Biochemist: The target is large ribosomal subunit protein bL21 from Fokinia: MFAVISEGAKQYLVSLGSVIKIERVNQNVGEKFECSNVIICSDGNESSMRKGKVVCEVTEHAKDDKILIFKKRRRHTYRRLRGHRQCVSFVKVVDIVLH

The starting binder is: DKEEMIKELIKEFEKELKEKGYEHTLEVIKEPVLGEERDVIPLWARNKKGEFEISGYYNKENFTEEDAREALRMMVLAIDYTFAQLQ

Predicted starting complex, target first:
Amino acid sequence: MFAVISEGAKQYLVSLGSVIKIERVNQNVGEKFECSNVIICSDGNESSMRKGKVVCEVTEHAKDDKILIFKKRRRHTYRRLRGHRQCVSFVKVVDIVLH
Amino acid sequence: DKEEMIKELIKEFEKELKEKGYEHTLEVIKEPVLGEERDVIPLWARNKKGEFEISGYYNKENFTEEDAREALRMMVLAIDYTFAQLQ
Repeated sequence: MFAVISEGAKQYLVSLGSVIKIERVNQNVGEKFECSNVIICSDGNESSMRKGKVVCEVTEHAKDDKILIFKKRRRHTYRRLRGHRQCVSFVKVVDIVLH
Repeated sequence: DKEEMIKELIKEFEKELKEKGYEHTLEVIKEPVLGEERDVIPLWARNKKGEFEISGYYNKENFTEEDAREALRMMVLAIDYTFAQLQ
């Protein structure tokens, strides 16, 4: 069973028990919350696309690590280095409920 | 072993994405999660209507070929669903 959720302008495919890194949420560590935007859910049948609820539990709040702006995809990289410190939350998917 | 299995599945799904007319990137990367490295499968897709990115997060235990195929299928379906709504 999988769900696709949208958090912080990014999309994530998750299953029950997945731990993901999303944009910081307001809940405290150990609090549960319902994901604000669930795009689709599936019960394991690939021909079935349904709405649903996804409940997450906050595992940790952190600052995002600088990973890799070293790639020379662009001529100038000056602005990207200054924006590395994003607040993130690690959350665990504790329940997926199909509608 | 699992890495080889995932690479083969990616080739199959890249064929499908290409046949549907999506410009795409589909790969496996490592991401640190709570002090452990986890496999993450980012899928980026683009067509004339726009672009969309989705990342697949798996439980690493009990991960089978069927689980991987289902997850990749779901990511492609999510892209198809999203682009259909841009009409």

Structural biologist: Every structure and outcome here is a computed prediction, untested by experiment.

Biochemist: What is Glu31Tyr likely to do to binding?

Structural biologist: Likely diminish it. Glu31, on the binder's first strand, forms a salt bridge with target Lys21. Tyrosine cannot supply that negative charge, which may be why the mutant has no reliable docked position. The starting design remains the baseline.

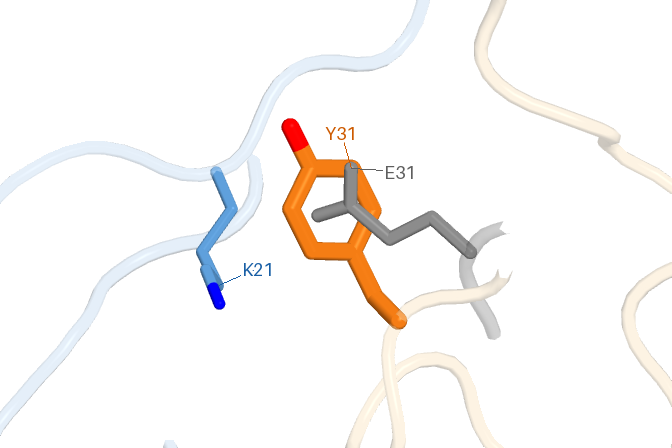
Glu31Tyr beside target Lys21, with the old side chain gray, the new one orange and the target blue. Only one of the repeated predictions is pictured each time, with dashes for its possible hydrogen bonds; some don't hold up in repeat predictions, and the text doesn't count them.

Biochemist: Would Pro42Glu make it bind any differently?

Structural biologist: Yes, more strongly, by prediction. Pro42, on the second strand, has no lasting target contact, whereas glutamate pairs with the positive charge of target Lys10. Binder Ser55 also gains a hydrogen bond to Lys10, and binder Arg38 one to the target's Val19 backbone. Engaging that lysine probably explains the gain, and this mutant becomes the baseline.

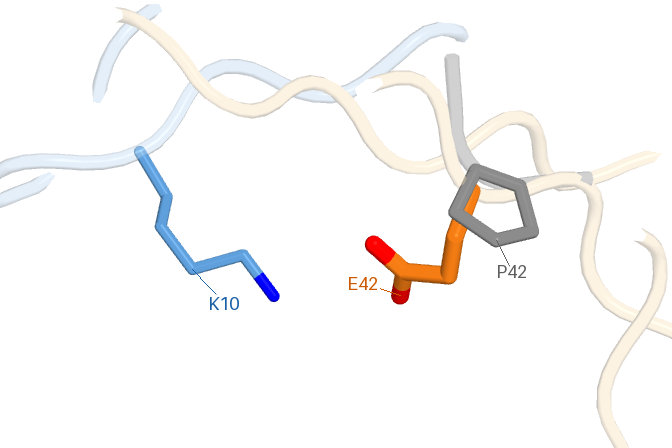
Pro42Glu with target Lys10.

Biochemist: Is the effect of Asp1Gly with Glu51Val on affinity positive, negative or null?

Structural biologist: Null, as modelled. Neither the chain's first residue nor position 51, on the third strand, steadily touches the target before or after. Binder Asp67 and Met74 pick up contacts with target Phe2 and Val4, respectively, without evident benefit. The baseline stays.

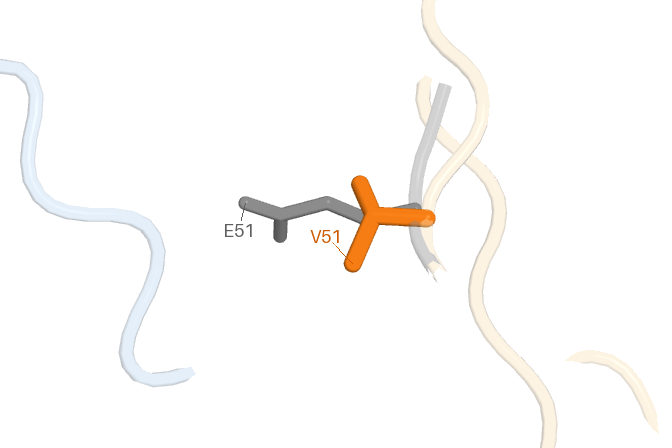
Glu51Val, with no target residue near enough to show.

Biochemist: Claim: the Lys49Asn mutant binds better than the baseline. Agree or disagree?

Structural biologist: Disagree; it is predicted to be about equal. Neither side chain at this loop position holds on to the target, so removing the charge seems to matter little. The change is not kept.

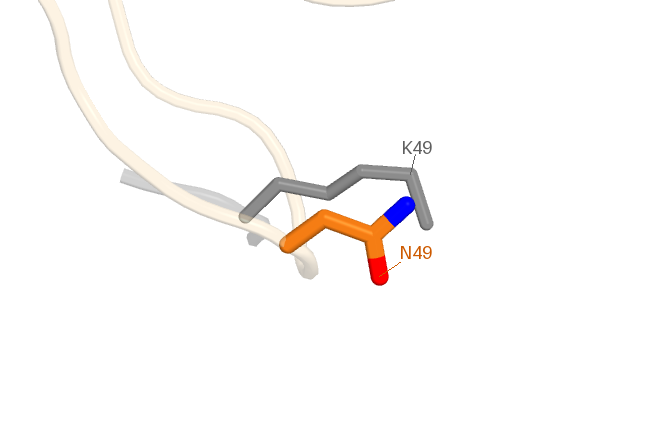
Lys49Asn, with no target residue within drawing range.

Biochemist: How does Leu34Asp with Tyr57Trp affect recognition of the target?

Structural biologist: Predicted recognition suffers. Leu34, in a loop, grazes target Glu60, and aspartate puts a like charge beside it. Tyr57, on the third strand, rests against target Tyr12 and Ile20 and shares a backbone hydrogen bond with Leu13. Tryptophan lies against Val19, Ile20 and Lys21 instead, without that bond. Repulsion or the altered packing could be responsible, despite a new salt bridge from binder Glu53 to target Lys10. Both changes are dropped.

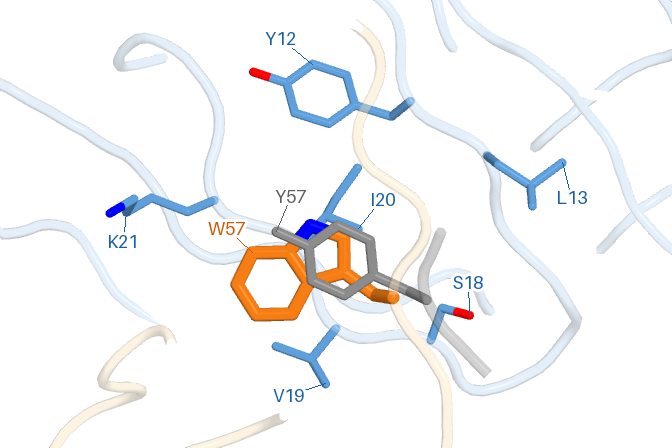
Tyr57Trp among target Tyr12, Leu13, Ser18, Val19, Ile20 and Lys21.

Biochemist: Should I expect Phe52Lys to boost binding?

Structural biologist: No, expect a steep decline. Phe52, on the third strand, lies against target Gln11, and with lysine the model cannot settle on a bound arrangement. My inference is that a flexible, charged chain replaces the flat, nonpolar ring poorly. Phenylalanine stays.

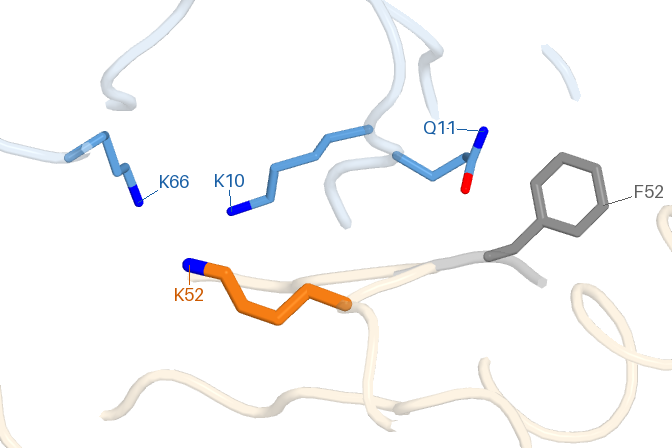
Phe52Lys, overlaid on the baseline's pose, near target Lys10, Gln11 and Lys66.

Biochemist: What are Ser55Gly and Arg73Ser together likely to do?

Structural biologist: Likely weaken binding greatly, leaving no dependable pose. Ser55 hydrogen-bonds to target Lys10 and pairs its backbone with Gln11 and Leu13, joining binder strand to target strand. Glycine removes the hydroxyl and may loosen that strand. Arg73, on the second helix, has no steady target contact in the baseline, so I suspect position 55, though neither change is isolated. Neither is retained.

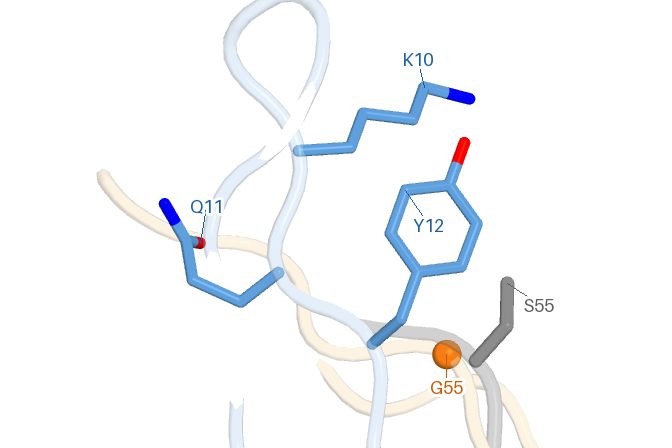
Ser55Gly opposite target Lys10, Gln11 and Tyr12.

Biochemist: Would Ala71Met with Tyr81Trp bind any differently from the baseline?

Structural biologist: Yes, more weakly in the prediction. Both sit on the second helix. Ala71 nestles against target Phe2, while the longer methionine gives that up and only brushes Leu13. Position 81 contacts target Ile39 with either ring, and binder Val33 gains contact with target Val19. Extra bulk may disturb how the helix sits, but I cannot apportion the loss. The baseline stands.

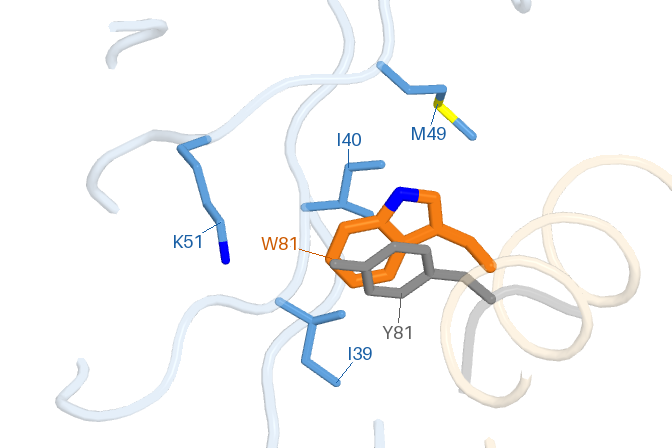
Tyr81Trp near target Ile39, Ile40, Met49 and Lys51.

Biochemist: Is the effect of Tyr57Arg positive, negative or null?

Structural biologist: Strongly negative, by computation. Tyrosine's packing on target Tyr12 and Ile20 and its backbone bond to Leu13 give way to an uncertain pose. Arginine probably suits this largely hydrophobic patch badly, and it brings positive charge toward target Lys21. Tyrosine is retained.

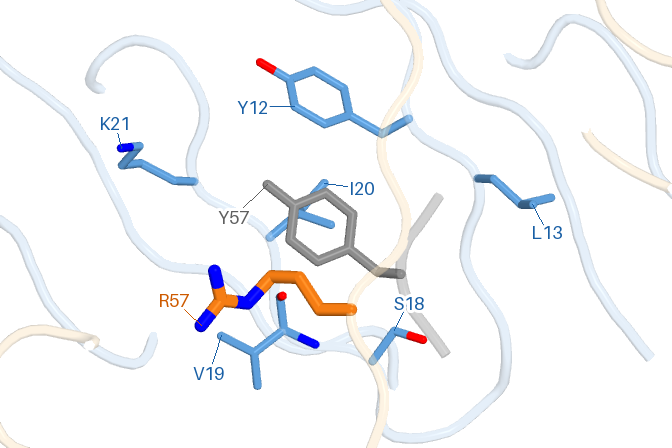
Tyr57Arg with target Tyr12, Leu13, Ser18, Val19, Ile20 and Lys21.

Biochemist: Claim: Pro32Trp makes a better binder. Agree or disagree?

Structural biologist: Disagree; the two are modelled as roughly equal. Pro32, on the first strand, only skims target Phe90, and tryptophan finds no stable contact. A big hydrophobic ring apparently adds nothing unless it meets the target. The baseline is unchanged.

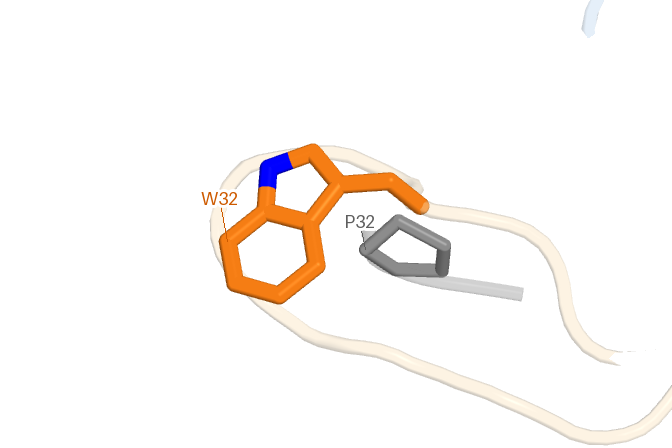
Pro32Trp, with no target residue close enough to appear.

Biochemist: Help me understand how Tyr57Phe with Ala71Phe affects recognition.

Structural biologist: Recognition is expected to suffer. Phe57 only lightly touches target Leu13, Ser18 and Val19, losing tyrosine's packing and backbone bond. Phe71 leans on target Leu13 instead of Phe2. Binder Leu77 gains contact with target Glu46, but Ser55 loses its bond to Lys10 and Met74 its contact with Ile40. The missing hydroxyl, the added bulk or both could be at fault. Neither change goes forward.

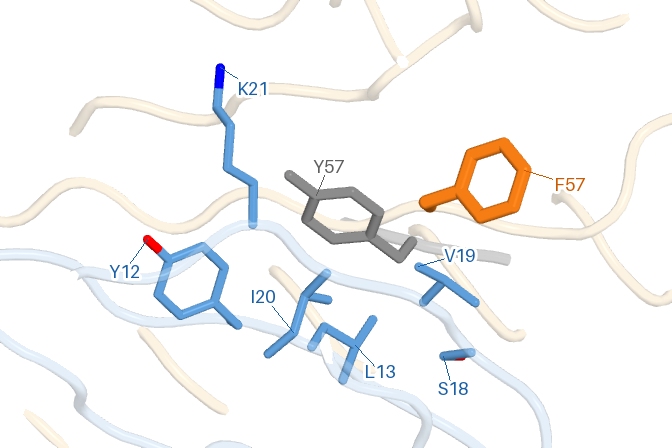
Tyr57Phe beside target Tyr12, Leu13, Ser18, Val19, Ile20 and Lys21.

Biochemist: Should I expect a boost from Phe52Gln with Ser55Val?

Structural biologist: No, expect a decline. Gln52 scarcely reaches target Gln11, where the ring packed. Val55 keeps the backbone pairing and meets target Ile69, but has no hydroxyl to offer Lys10. The binder shifts, gaining contacts around target Val19 and Thr59, while Arg38 loses its bond to Val19, Ile54 leaves target Tyr12 and Met74 leaves Leu13. Backbone pairing alone seems insufficient, and the baseline holds.

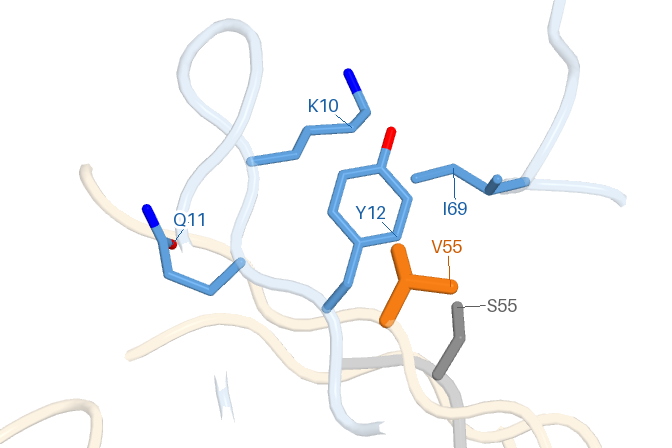
Ser55Val with target Lys10, Gln11, Tyr12 and Ile69.

Biochemist: What is Arg38Tyr with Glu53Pro likely to do to binding?

Structural biologist: Likely enhance it greatly. Arg38, on the second strand, hydrogen-bonds to the target's Val19 backbone, which tyrosine merely grazes. Pro53, like the glutamate, packs against target Lys10 and keeps a backbone bond with Gln11, presumably through its carbonyl.

The binder shifts, bringing Val33 onto target Val19, Leu34 onto Thr59 and Phe52 onto Ile39. Meanwhile, Tyr57 loses its backbone bond to target Leu13, Ala71 leaves Phe2 and Met74 leaves Ile40. Proline might stiffen the strand usefully, but the contacts do not clearly explain so large a gain, and neither change can take sole credit. This mutant is the new baseline.

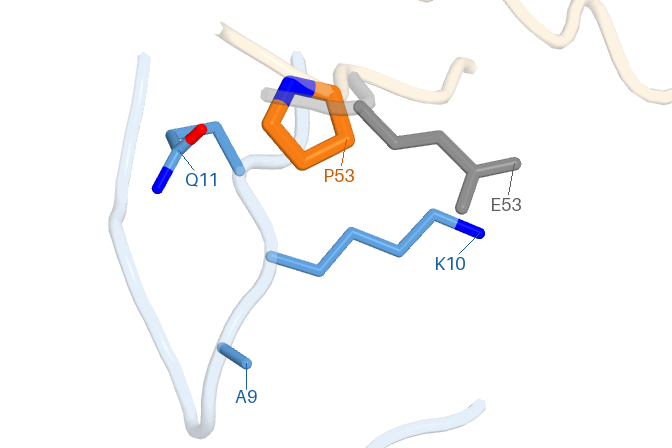
Glu53Pro next to target Ala9, Lys10 and Gln11.

Biochemist: Would Glu31Val with Ile54Trp leave it binding any differently?

Structural biologist: Yes, it is predicted to bind far more weakly, with no convincing placement. Valine cannot form Glu31's salt bridge with target Lys21. Ile54, on the third strand, fits against target Val4, Gln11 and Tyr12, where tryptophan may be too large. Either could contribute, and both are discarded.

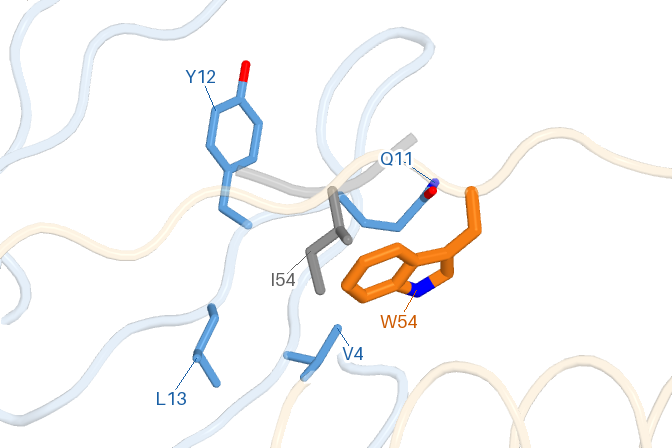
Ile54Trp, superimposed on the baseline's pose, with target Val4, Gln11, Tyr12 and Leu13.

Biochemist: Is the effect of Ala71Ile positive, negative or null?

Structural biologist: The computed effect is sharply negative. Alanine now just brushes target Leu13; isoleucine packs against it, while binder Tyr57 loses contact with target Lys21. Those small differences hardly explain the size of the drop. Still, mutants with methionine or phenylalanine here also fare worse, suggesting little room for bulk. Alanine stays.

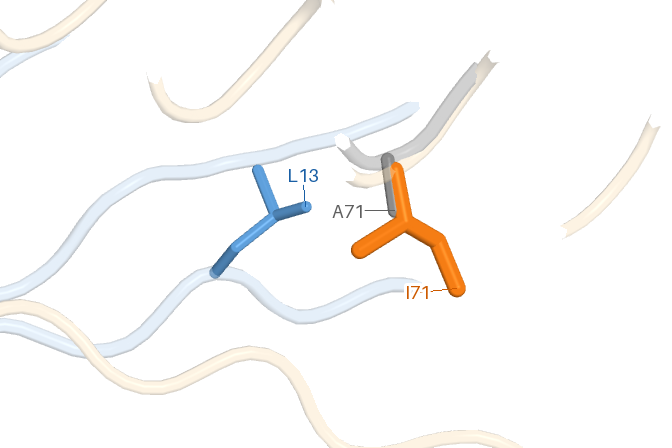
Ala71Ile facing target Leu13.

Biochemist: Claim: Phe52Glu with Pro53Lys improves on the baseline. Agree or disagree?

Structural biologist: Disagree; it is predicted to bind worse. Glu52 trades the ring's packing on target Gln11 and Ile39 for a hydrogen bond to Gln11. Lys53 keeps the backbone bond but loses contact with target Lys10, whose charge it shares. Binder Tyr81 gains contact with target Ile39, apparently too little to compensate. The pattern fits a preference for nonpolar packing at 52, though either change could matter. Neither is kept.

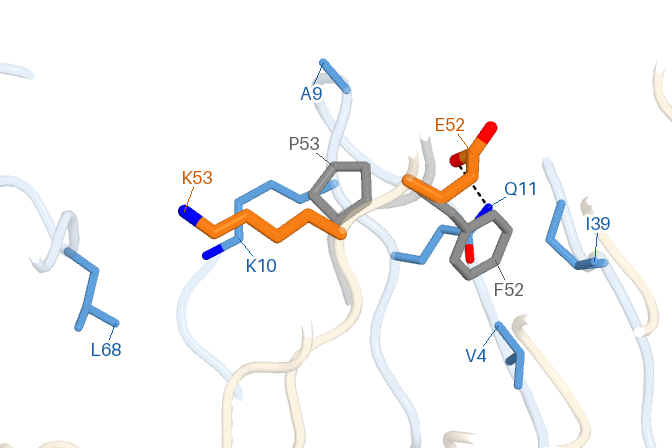
Phe52Glu and Pro53Lys among target Val4, Ala9, Lys10, Gln11, Ile39 and Leu68.

Biochemist: Which design comes out best overall?

Structural biologist: The one carrying Arg38Tyr, Pro42Glu and Glu53Pro, with a confidently modelled interface and far better predicted binding than the start: DKEEMIKELIKEFEKELKEKGYEHTLEVIKEPVLGEEYDVIELWARNKKGEFPISGYYNKENFTEEDAREALRMMVLAIDYTFAQLQ

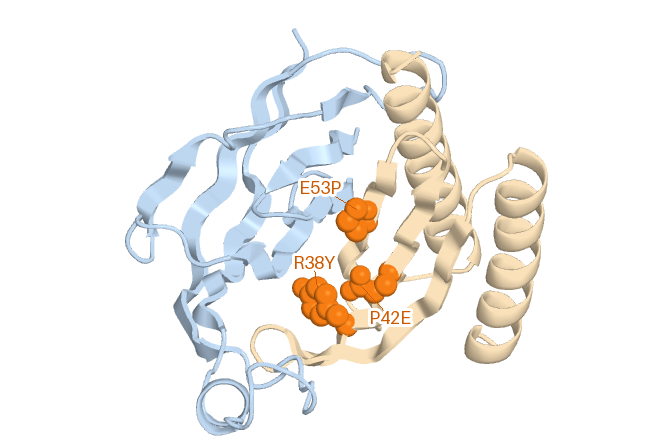
The final complex, with the target pale blue, the binder pale orange and side chains that differ from the start as orange spheres.

Biochemist: So what does this target want from a binder?

Structural biologist: The predictions favor a strand that pairs, through binder positions 53 and 55, with the target's backbone at Gln11 and Leu13. Along it they favor phenylalanine at 52, isoleucine at 54, serine at 55 and tyrosine at 57, though the evidence for 54 and 55 comes from paired changes. Pro53 and Tyr38 are favored as a pair. Acidic side chains at 31 and 42 meet target Lys21 and Lys10.

Hydrophobic contacts complete the modelled interface: binder Val33 and Leu34 around target Phe90, and Met74, Met75, Leu77 and Tyr81 across target Phe2, Leu13, Met49 and Ile40.

The predictions argue against polar or charged replacements at 52, arginine at 57, larger residues at 71, losing the acid at 31 and, less certainly, putting an acid beside target Glu60. The changes at 1, 32, 49 and 51, which have little or no target contact, offer no predicted gain.